# Tuning a minibinder against a BLUF domain protein

The target is a BLUF domain-containing protein from Sphingomonadaceae, possibly one domain of it: MYRLVYMSRPTREMDGDEADDLLRRAKNNNDRNEITGILIHDRRRYYQYLEGDEAKVEATFARISLDKRHQAIIRLKSGTINRRQFPEWAMASKTVSADESLRASVERLVQHCDDELAAELLNFAEARDRAAANEAARPDKV

The starting design is a 74-residue minibinder: SLKLTKEGFDFYDKVVDMAEKFGVKVPDNLFAKENWKIIEEEFKKKLKNLSKEERKEVKEFLKKGKEFIEKLHQ

The predicted pose of the binder on its target:
């Protein structure tokens, strides 16, 4: 079993239809390739943990890296893992649920993960919640 | 890993936000030493066209960024 973790930002803010199409295409590719994991995103950042067969995971990441809809892409972690952490590909999105923090959404999805992985995913979600709170507190933001 | 901490995610956000503010292109894999050096050079090219306050902001950012990258690769 292999996993890869990356972070990126979209080159521009996508509307709801564009976001839905991107997510649907990602899910279809991952299902075909037996890739599971989690995508965590808001309007400004993507963070994804992918697990599955090494060749298929790396090919998926290579396609993502060439997609002009992403920039500042960084591979954070990759390598062999002992077991699959997600039964299916999951998603946590701030743009879909306005009533709860990104951390709360992620927490429900990582309850069965190894503690280190869960902490890493929650760290990202908390960083995005802090960034959103700071932006909302600025007087000139709408 | 330091990259997967709150500090690491905050640093990534700071780099991208600074680059957007000052019109600097961020390479992929920005935590690699060689790619950070590219970022430093691009920001240094901007310095001569910046106000005194903006130069101070960029220089402080570059100092903190160098410290983080050094810590990451210890």
């Amino acid at each position: 079993m292999y996993r890869l973790v990356y972070m990126s930002r979209p080159t521009r803010e996508m509307d709801g239809d564009e976001a839905d199409d991107l997510l649907r295409r990602a899910k279809n590719n991952n299902d075909r390739n037996e890739i599971t994991g989690i995508l965590i995103h808001d309007r400004r950042r993507y963070y994804q943990y992918l697990e599955g067969d090494e060749a298929k995971v790396e090919a998926t990441f290579a396609r993502i890296s060439l997609d002009k809809r992403h920039q500042a892409i960084i591979r954070l972690k990759s390598g062999t893992i002992n077991r699959r952490q997600f039964p299916e590909w999951a998603m946590a999105s701030k743009t879909v649920s306005a009533d709860e923090s990104l951390r709360a959404s992620v927490e429900r999805l990582v309850q069965h993960c190894d503690d280190e992985l869960a902490a890493e995913l929650l760290n990202f979600a908390e960083a995005r919640d802090r960034a959103a709170a700071n932006e909302a507190a600025r007087p000139d933001k709408v | 890993s330091l990259k997967l901490t709150k500090e690491g995610f905050d640093f990534y956000d700071k780099v991208v936000d600074m680059a957007e503010k000052f019109g600097v292109k961020v390479p992929d894999n920005l935590f690699a030493k060689e790619n950070w050096k590219i970022i430093e050079e691009e920001f240094k090219k901007k310095l001569k066209n910046l106000s005194k306050e903006e130069r101070k902001e960029v220089k402080e950012f570059l100092k903190k960024g160098k410290e983080f990258i050094e810590k990451l690769h210890q």

The site spans the target's strands, which carry M7, Y47, I74 and L76, and a helical stretch that includes N123, F124, A127 and R128. Its loops add A72, I73 and the basic R9, R44 and R45. The binder meets this surface with its first helix and the loops on either side.

All structures and binding changes described here are computational predictions, not experimental observations. Each trial alters the best design so far, called the parent, and is compared with it.

## The first helix

What does V16F do in the binder's first helix? The modelled interface improves. V16 rests against target R9 and R45, and the larger phenylalanine keeps both while reaching target A72. Binder D17 loses its salt bridge to target R45, and binder V26 leaves target A72, but the ring's broader packing probably outweighs these losses. V16F is carried forward.

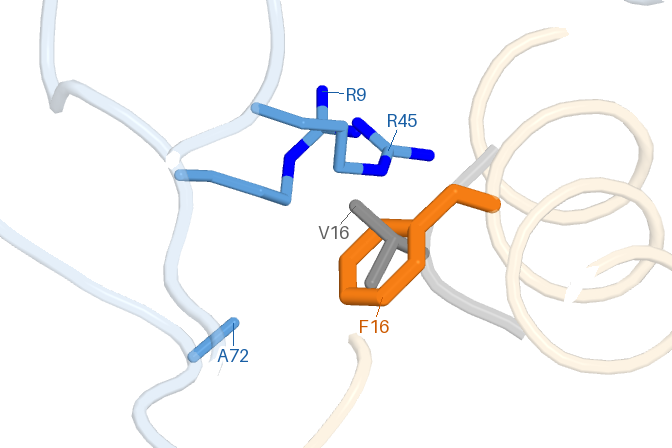
V16F is shown with the old side chain in gray, the new one in orange, and target R9, R45 and A72 in blue. Here and below, any dashes link polar atoms that lie close in one sampled model; a bond that most other predictions lack is treated as absent in the text.

How does the design respond to S1Q, D13F and A19G together? It is predicted to bind better. D13 forms salt bridges with target R45 and R128, whereas F13 packs against those arginines and against target F124, A127 and A131. Binder Q1 only grazes target E120, position 19 has no lasting contact before or after, and binder Y12 loses its contacts with target R45 and A72. Covering nonpolar surface with F13 is a plausible source of the gain, though this trial does not isolate it. All three substitutions enter the parent.

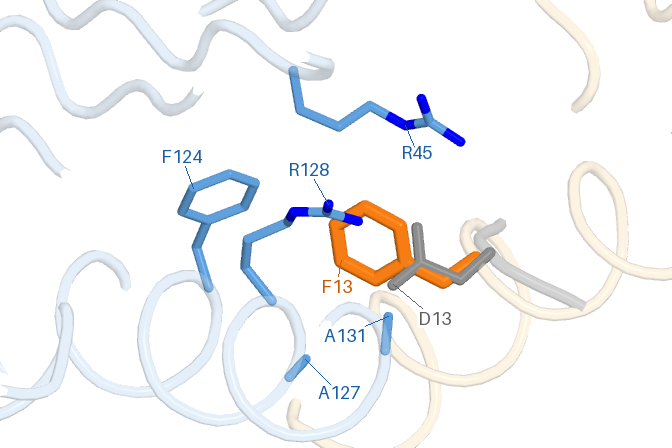
D13F is shown with target R45, F124, A127, R128 and A131.

What follows from F9Q, one helical turn earlier? The substitution is predicted to be strongly deleterious, and the parent stays. F9 lies against target M7, Y47, N123, F124 and A127, spanning strands and helix. The variant cannot be placed reliably, so its contacts are unknown, but a flexible polar amide is probably a poor replacement for a ring on this largely nonpolar patch.

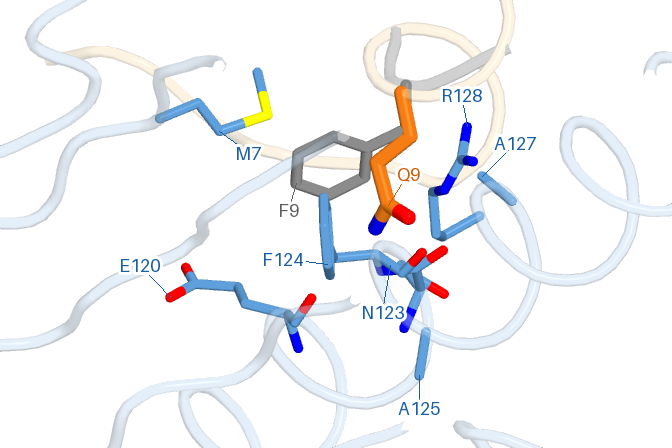
F9Q is laid onto the parent's pose near target M7, N123, F124 and A127.

How do the helix substitutions F13R and D17S fare? They are predicted to impair binding severely and are dropped. Binder D17 has no lasting contact in the parent, while F13 packs beside target R45 and R128. Another positive charge there may be repelled, although no dependable binding arrangement emerges to support that explanation.

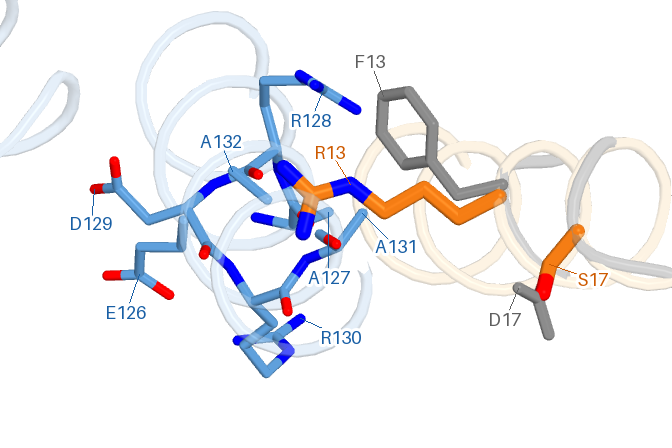
F13R and D17S are overlaid on the parent's pose beside target A127, R128, R130 and A131.

## The helix and the loop that follows

What happens when F13I is paired with the loop substitution D28E? The modelled interface deteriorates sharply, so neither is kept. I13 retains target A127 and R128 but loses R45, F124 and A131. Binder D28 hydrogen-bonds to the backbone of target A72 and I73, whereas the longer E28 merely brushes I73 and I74. Binder N29 also loses its backbone bond to target I73. Binder D17 regains its bridge to target R45, but shape and reach appear to matter even when a side chain's chemical class is preserved.

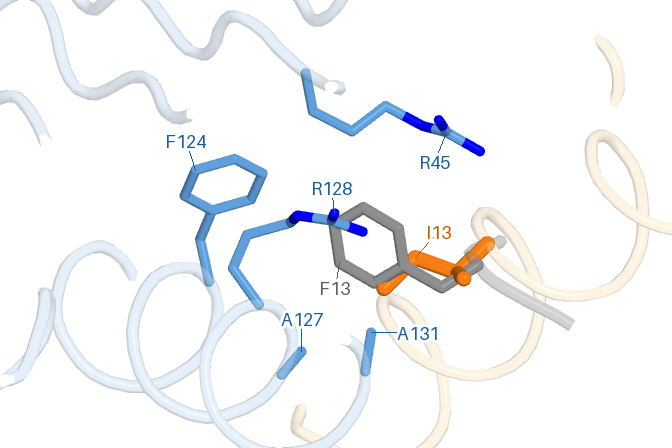
F13I is shown among target R45, F124, A127, R128 and A131.

What is the effect of F9Y, F13M and F16S along the helix face? The variant is far inferior by the score and is discarded. Y9 adds hydrogen bonds to target Y47 and the E120 backbone but leaves M7 and A127. M13 lacks the old ring's contacts with target F124 and A131, and S16 scarcely reaches target R9, R45 or A72. The binder shifts and forms other polar contacts, which apparently cannot replace the lost packing.

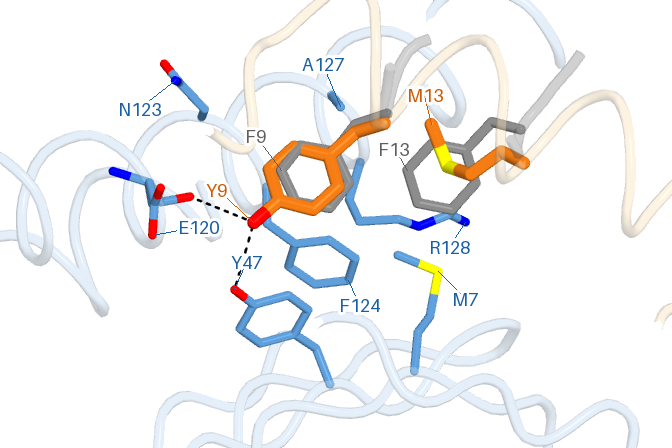
F9Y and F13M appear with target residues including M7, Y47, E120, F124 and R128.

Where do K6P and F13D leave the design? It is predicted to bind much worse, and the parent stands. P6 still touches target N123 but lacks the lysine's salt bridge to target E126. D13 trades the ring's packing for salt bridges with target R45 and R128, and binder N29 loses its backbone bond to target I73. Charge pairing may not repay the cost of stripping water from aspartate, though the proline could share the blame.

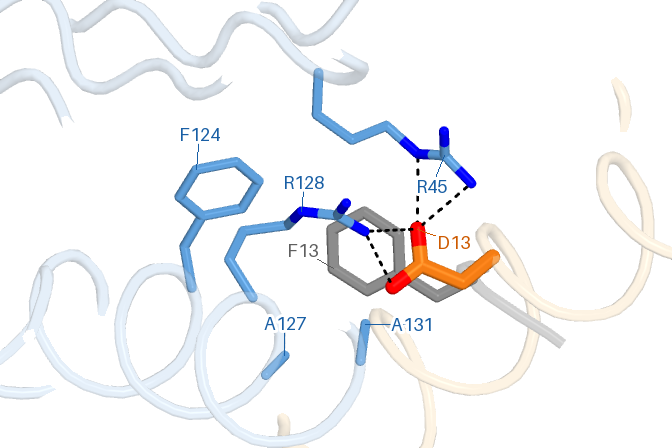
F13D is drawn beside target R45, F124, A127, R128 and A131.

What comes of combining F9L, D10E and D28V? The set is predicted to be highly deleterious and is not adopted. In the parent, F9 packs around target M7 and F124, D10 pairs with target R130, and D28 bonds to the target backbone. Leucine is smaller than the ring, glutamate moves the charge, and valine's side chain cannot hydrogen-bond. Any of these could matter, and the variant's placement is too uncertain to tell.

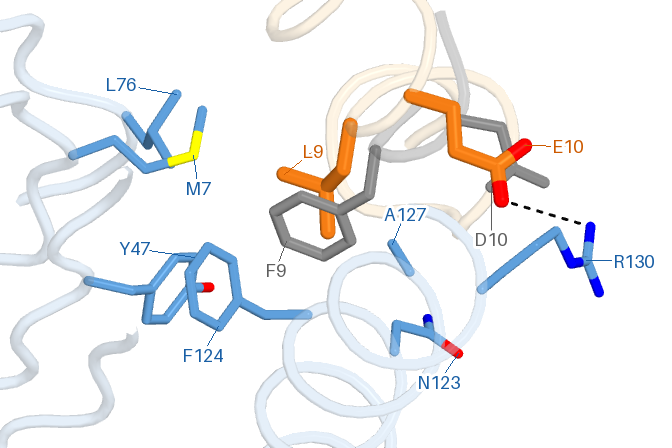
F9L and D10E are shown with target residues including M7, Y47, F124 and R130.

How does the design fare with G8V in the helix and L30F in the loop? The pair is predicted to improve binding. L30 only skims target I74, while F30 packs against it. Position 8 makes no lasting target contact either way, though replacing glycine might stiffen the helix. Binder Q1 gains a hydrogen bond to the backbone of target S78, and binder D28 settles against target I73. Meanwhile, binder K3 leaves target L76, and binder D17 approaches the like-charged target E135. The credit cannot be divided, and both substitutions are carried forward.

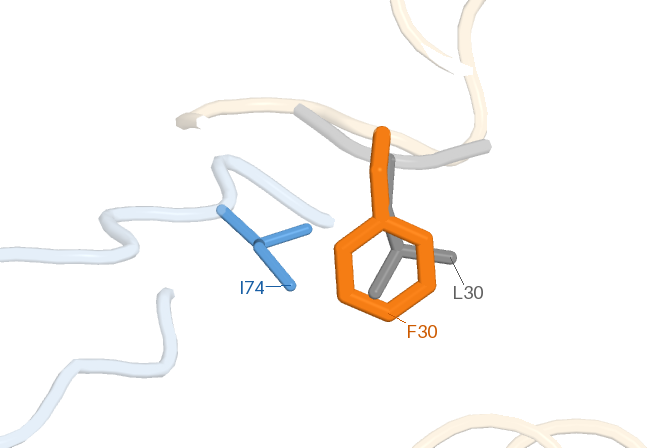
L30F is shown next to target I74.

## The N-terminal loop

What do L4F, F13Y and F31L do to this new parent? They are predicted to impair binding greatly and are set aside. In the parent, L4 fits against target L76, K77 and E120, F13 covers the patch around target A127, and F31 touches target I74. The variant has no trustworthy placement. Extra bulk at 4, a hydroxyl at 13 or a smaller side chain at 31 could each disturb the fit.

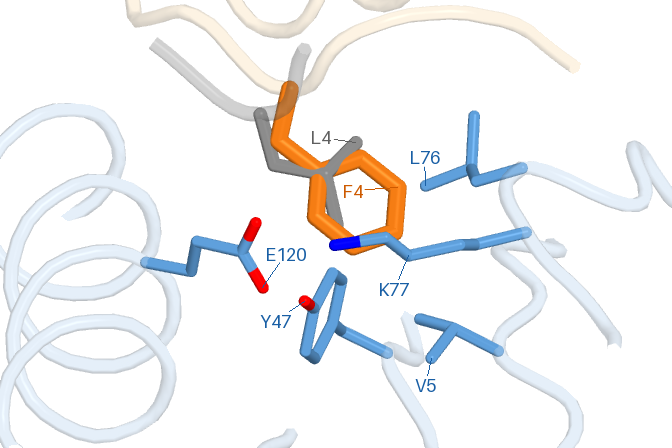
L4F is drawn with target V5, Y47, L76, K77 and E120.

What about L4Y together with the helix substitution E20M? The modelled interface deteriorates markedly, and the parent is retained. Y4 adds a hydrogen bond to the backbone of target L76 but loses the leucine's contact with target E120. M20 leans on target R44, giving up the glutamate's salt bridges to target R9 and R44. Binder F9 also leaves target M7, and binder D28 loses its hydrogen bond to target I73. Both lost charge pairing and altered seating may contribute.

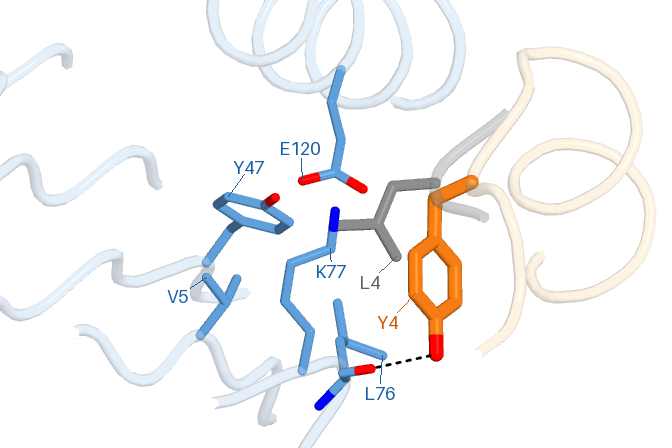
L4Y appears beside target V5, Y47, L76, K77 and E120.

How do the loop substitutions L4I, D28E and N29I compare with the parent? The variant is predicted to bind far worse and goes no further. Of the leucine's partners, I4 keeps only target L76. E28 forms salt bridges with target R9 and R45 in place of hydrogen bonds to the A72 and I73 backbone. N29 bonds to the backbone of target I73 and R75, whereas I29 just grazes I74. The new salt bridges seem unable to make up for looser anchoring of both loops.

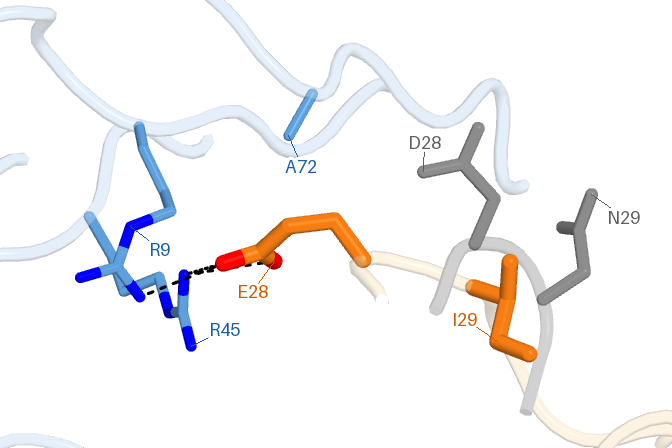
D28E and N29I are shown near target R9, R45 and A72, with the parent laid onto the variant's pose.

## The helix face and its neighbouring loop

What results from F9H with F31R? These substitutions are predicted to be severely deleterious, and neither is retained. They put polar side chains where binder F9 meets target M7, Y47, N123 and F124, and where binder F31 meets target I74. Loss of hydrophobic packing is a reasonable guess, but the model offers no reliable complex to inspect.

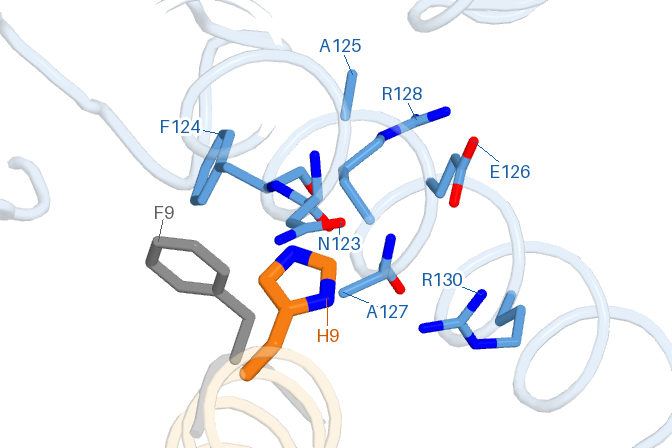
F9H is superimposed on the parent's pose near target N123, F124 and A127.

How does F13V fare alongside the loop substitution K25S? The variant is greatly inferior by the score, so the parent remains. Binder K25 has only a glancing contact with target Q71, whereas F13 reaches from target R45 to F124 and A131. Valine is probably too short to cover that surface, though the new contacts are uncertain and the two effects are not separated.

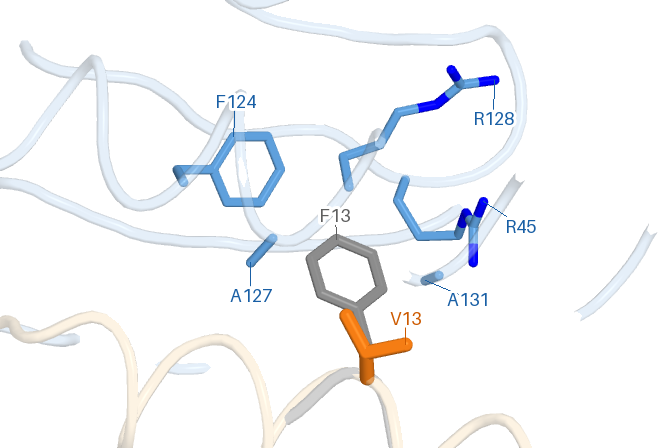
F13V is placed on the parent's pose among target R45, F124, A127, R128 and A131.

What does F13E do alone? It is predicted to impair binding and is not kept. E13 still packs against target R45, R128 and A131 and forms salt bridges with both arginines. However, it loses target F124 and A127 and sits near the like charge of target E135. This isolated change suggests that the ring's packing is worth more here than charge complementarity.

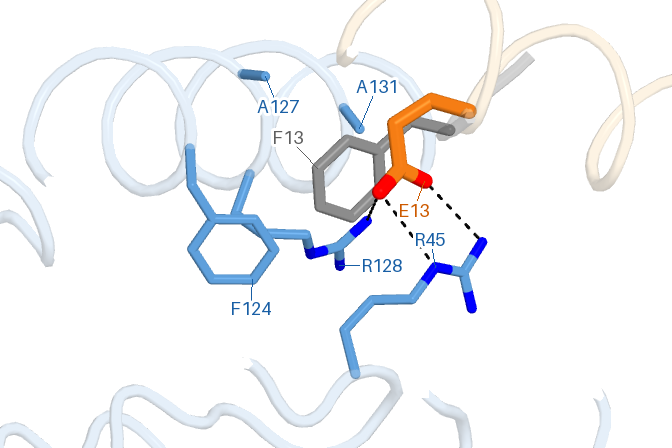
F13E is shown against target R45, F124, A127, R128 and A131.

What happens with K6Y, E20D and D28K? The modelled interface deteriorates substantially, and all three are dropped. Y6 lies against target N123, E126 and A127 but lacks the lysine's salt bridge to E126. The shorter D20 keeps target R9 and loses R44. K28 hardly reaches target I73, forfeiting the aspartate's backbone bonds. Binder N29 loses its hydrogen bonds too, and binder F30 leaves target I74, so release of this loop may explain part of the decline.

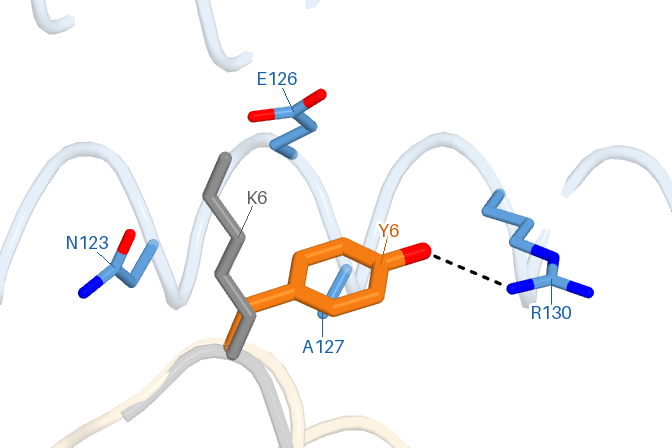
K6Y is drawn with target N123, E126, A127 and R130.

## The whole interface

The best design comes from the G8V and L30F trial and also carries S1Q, D13F, V16F and A19G. It is predicted to bind far better than the start, with a confidently modelled interface.

Its sequence is: QLKLTKEVFDFYFKVFDMGEKFGVKVPDNFFAKENWKIIEEEFKKKLKNLSKEERKEVKEFLKKGKEFIEKLHQ

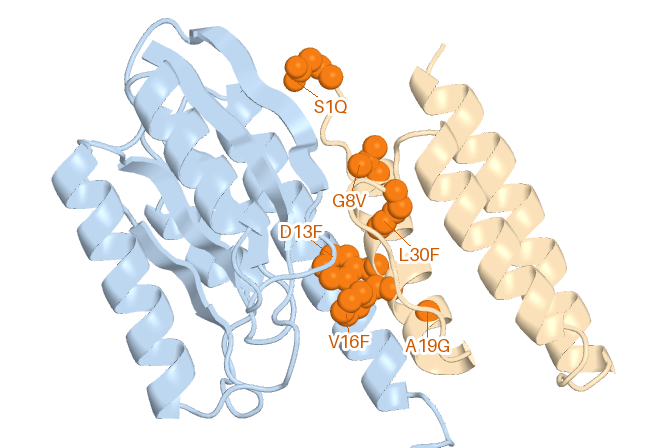
The final complex shows the target in pale blue and the binder in pale orange, with side chains that differ from the start as orange spheres.

The predictions favor a helix face with phenylalanines at binder positions 9, 13 and 16. F9 covers target M7, Y47 and F124, F13 spans target R45 and the helix around A127, and F16 rests on target R9 and R45. Each has support from a single-substitution trial. Beside them, binder Y12 packs against target M7 and I74.

Around this core, the evidence comes from combined substitutions and is less specific. It favors leucine at binder position 4, D28 and N29 for hydrogen bonds to the target backbone, and F30 and F31 against target I74. Charged side chains suit the flanks, where binder K6 pairs with target E126, binder D10 with target R130, and binder E20 with target R9 and R44.

The predictions argue against smaller or polar replacements for the central rings, and against changes that loosen the loop's backbone bonds. An arginine on this target does not automatically call for an acidic partner, since its long side chain also offers a surface for a ring to pack against.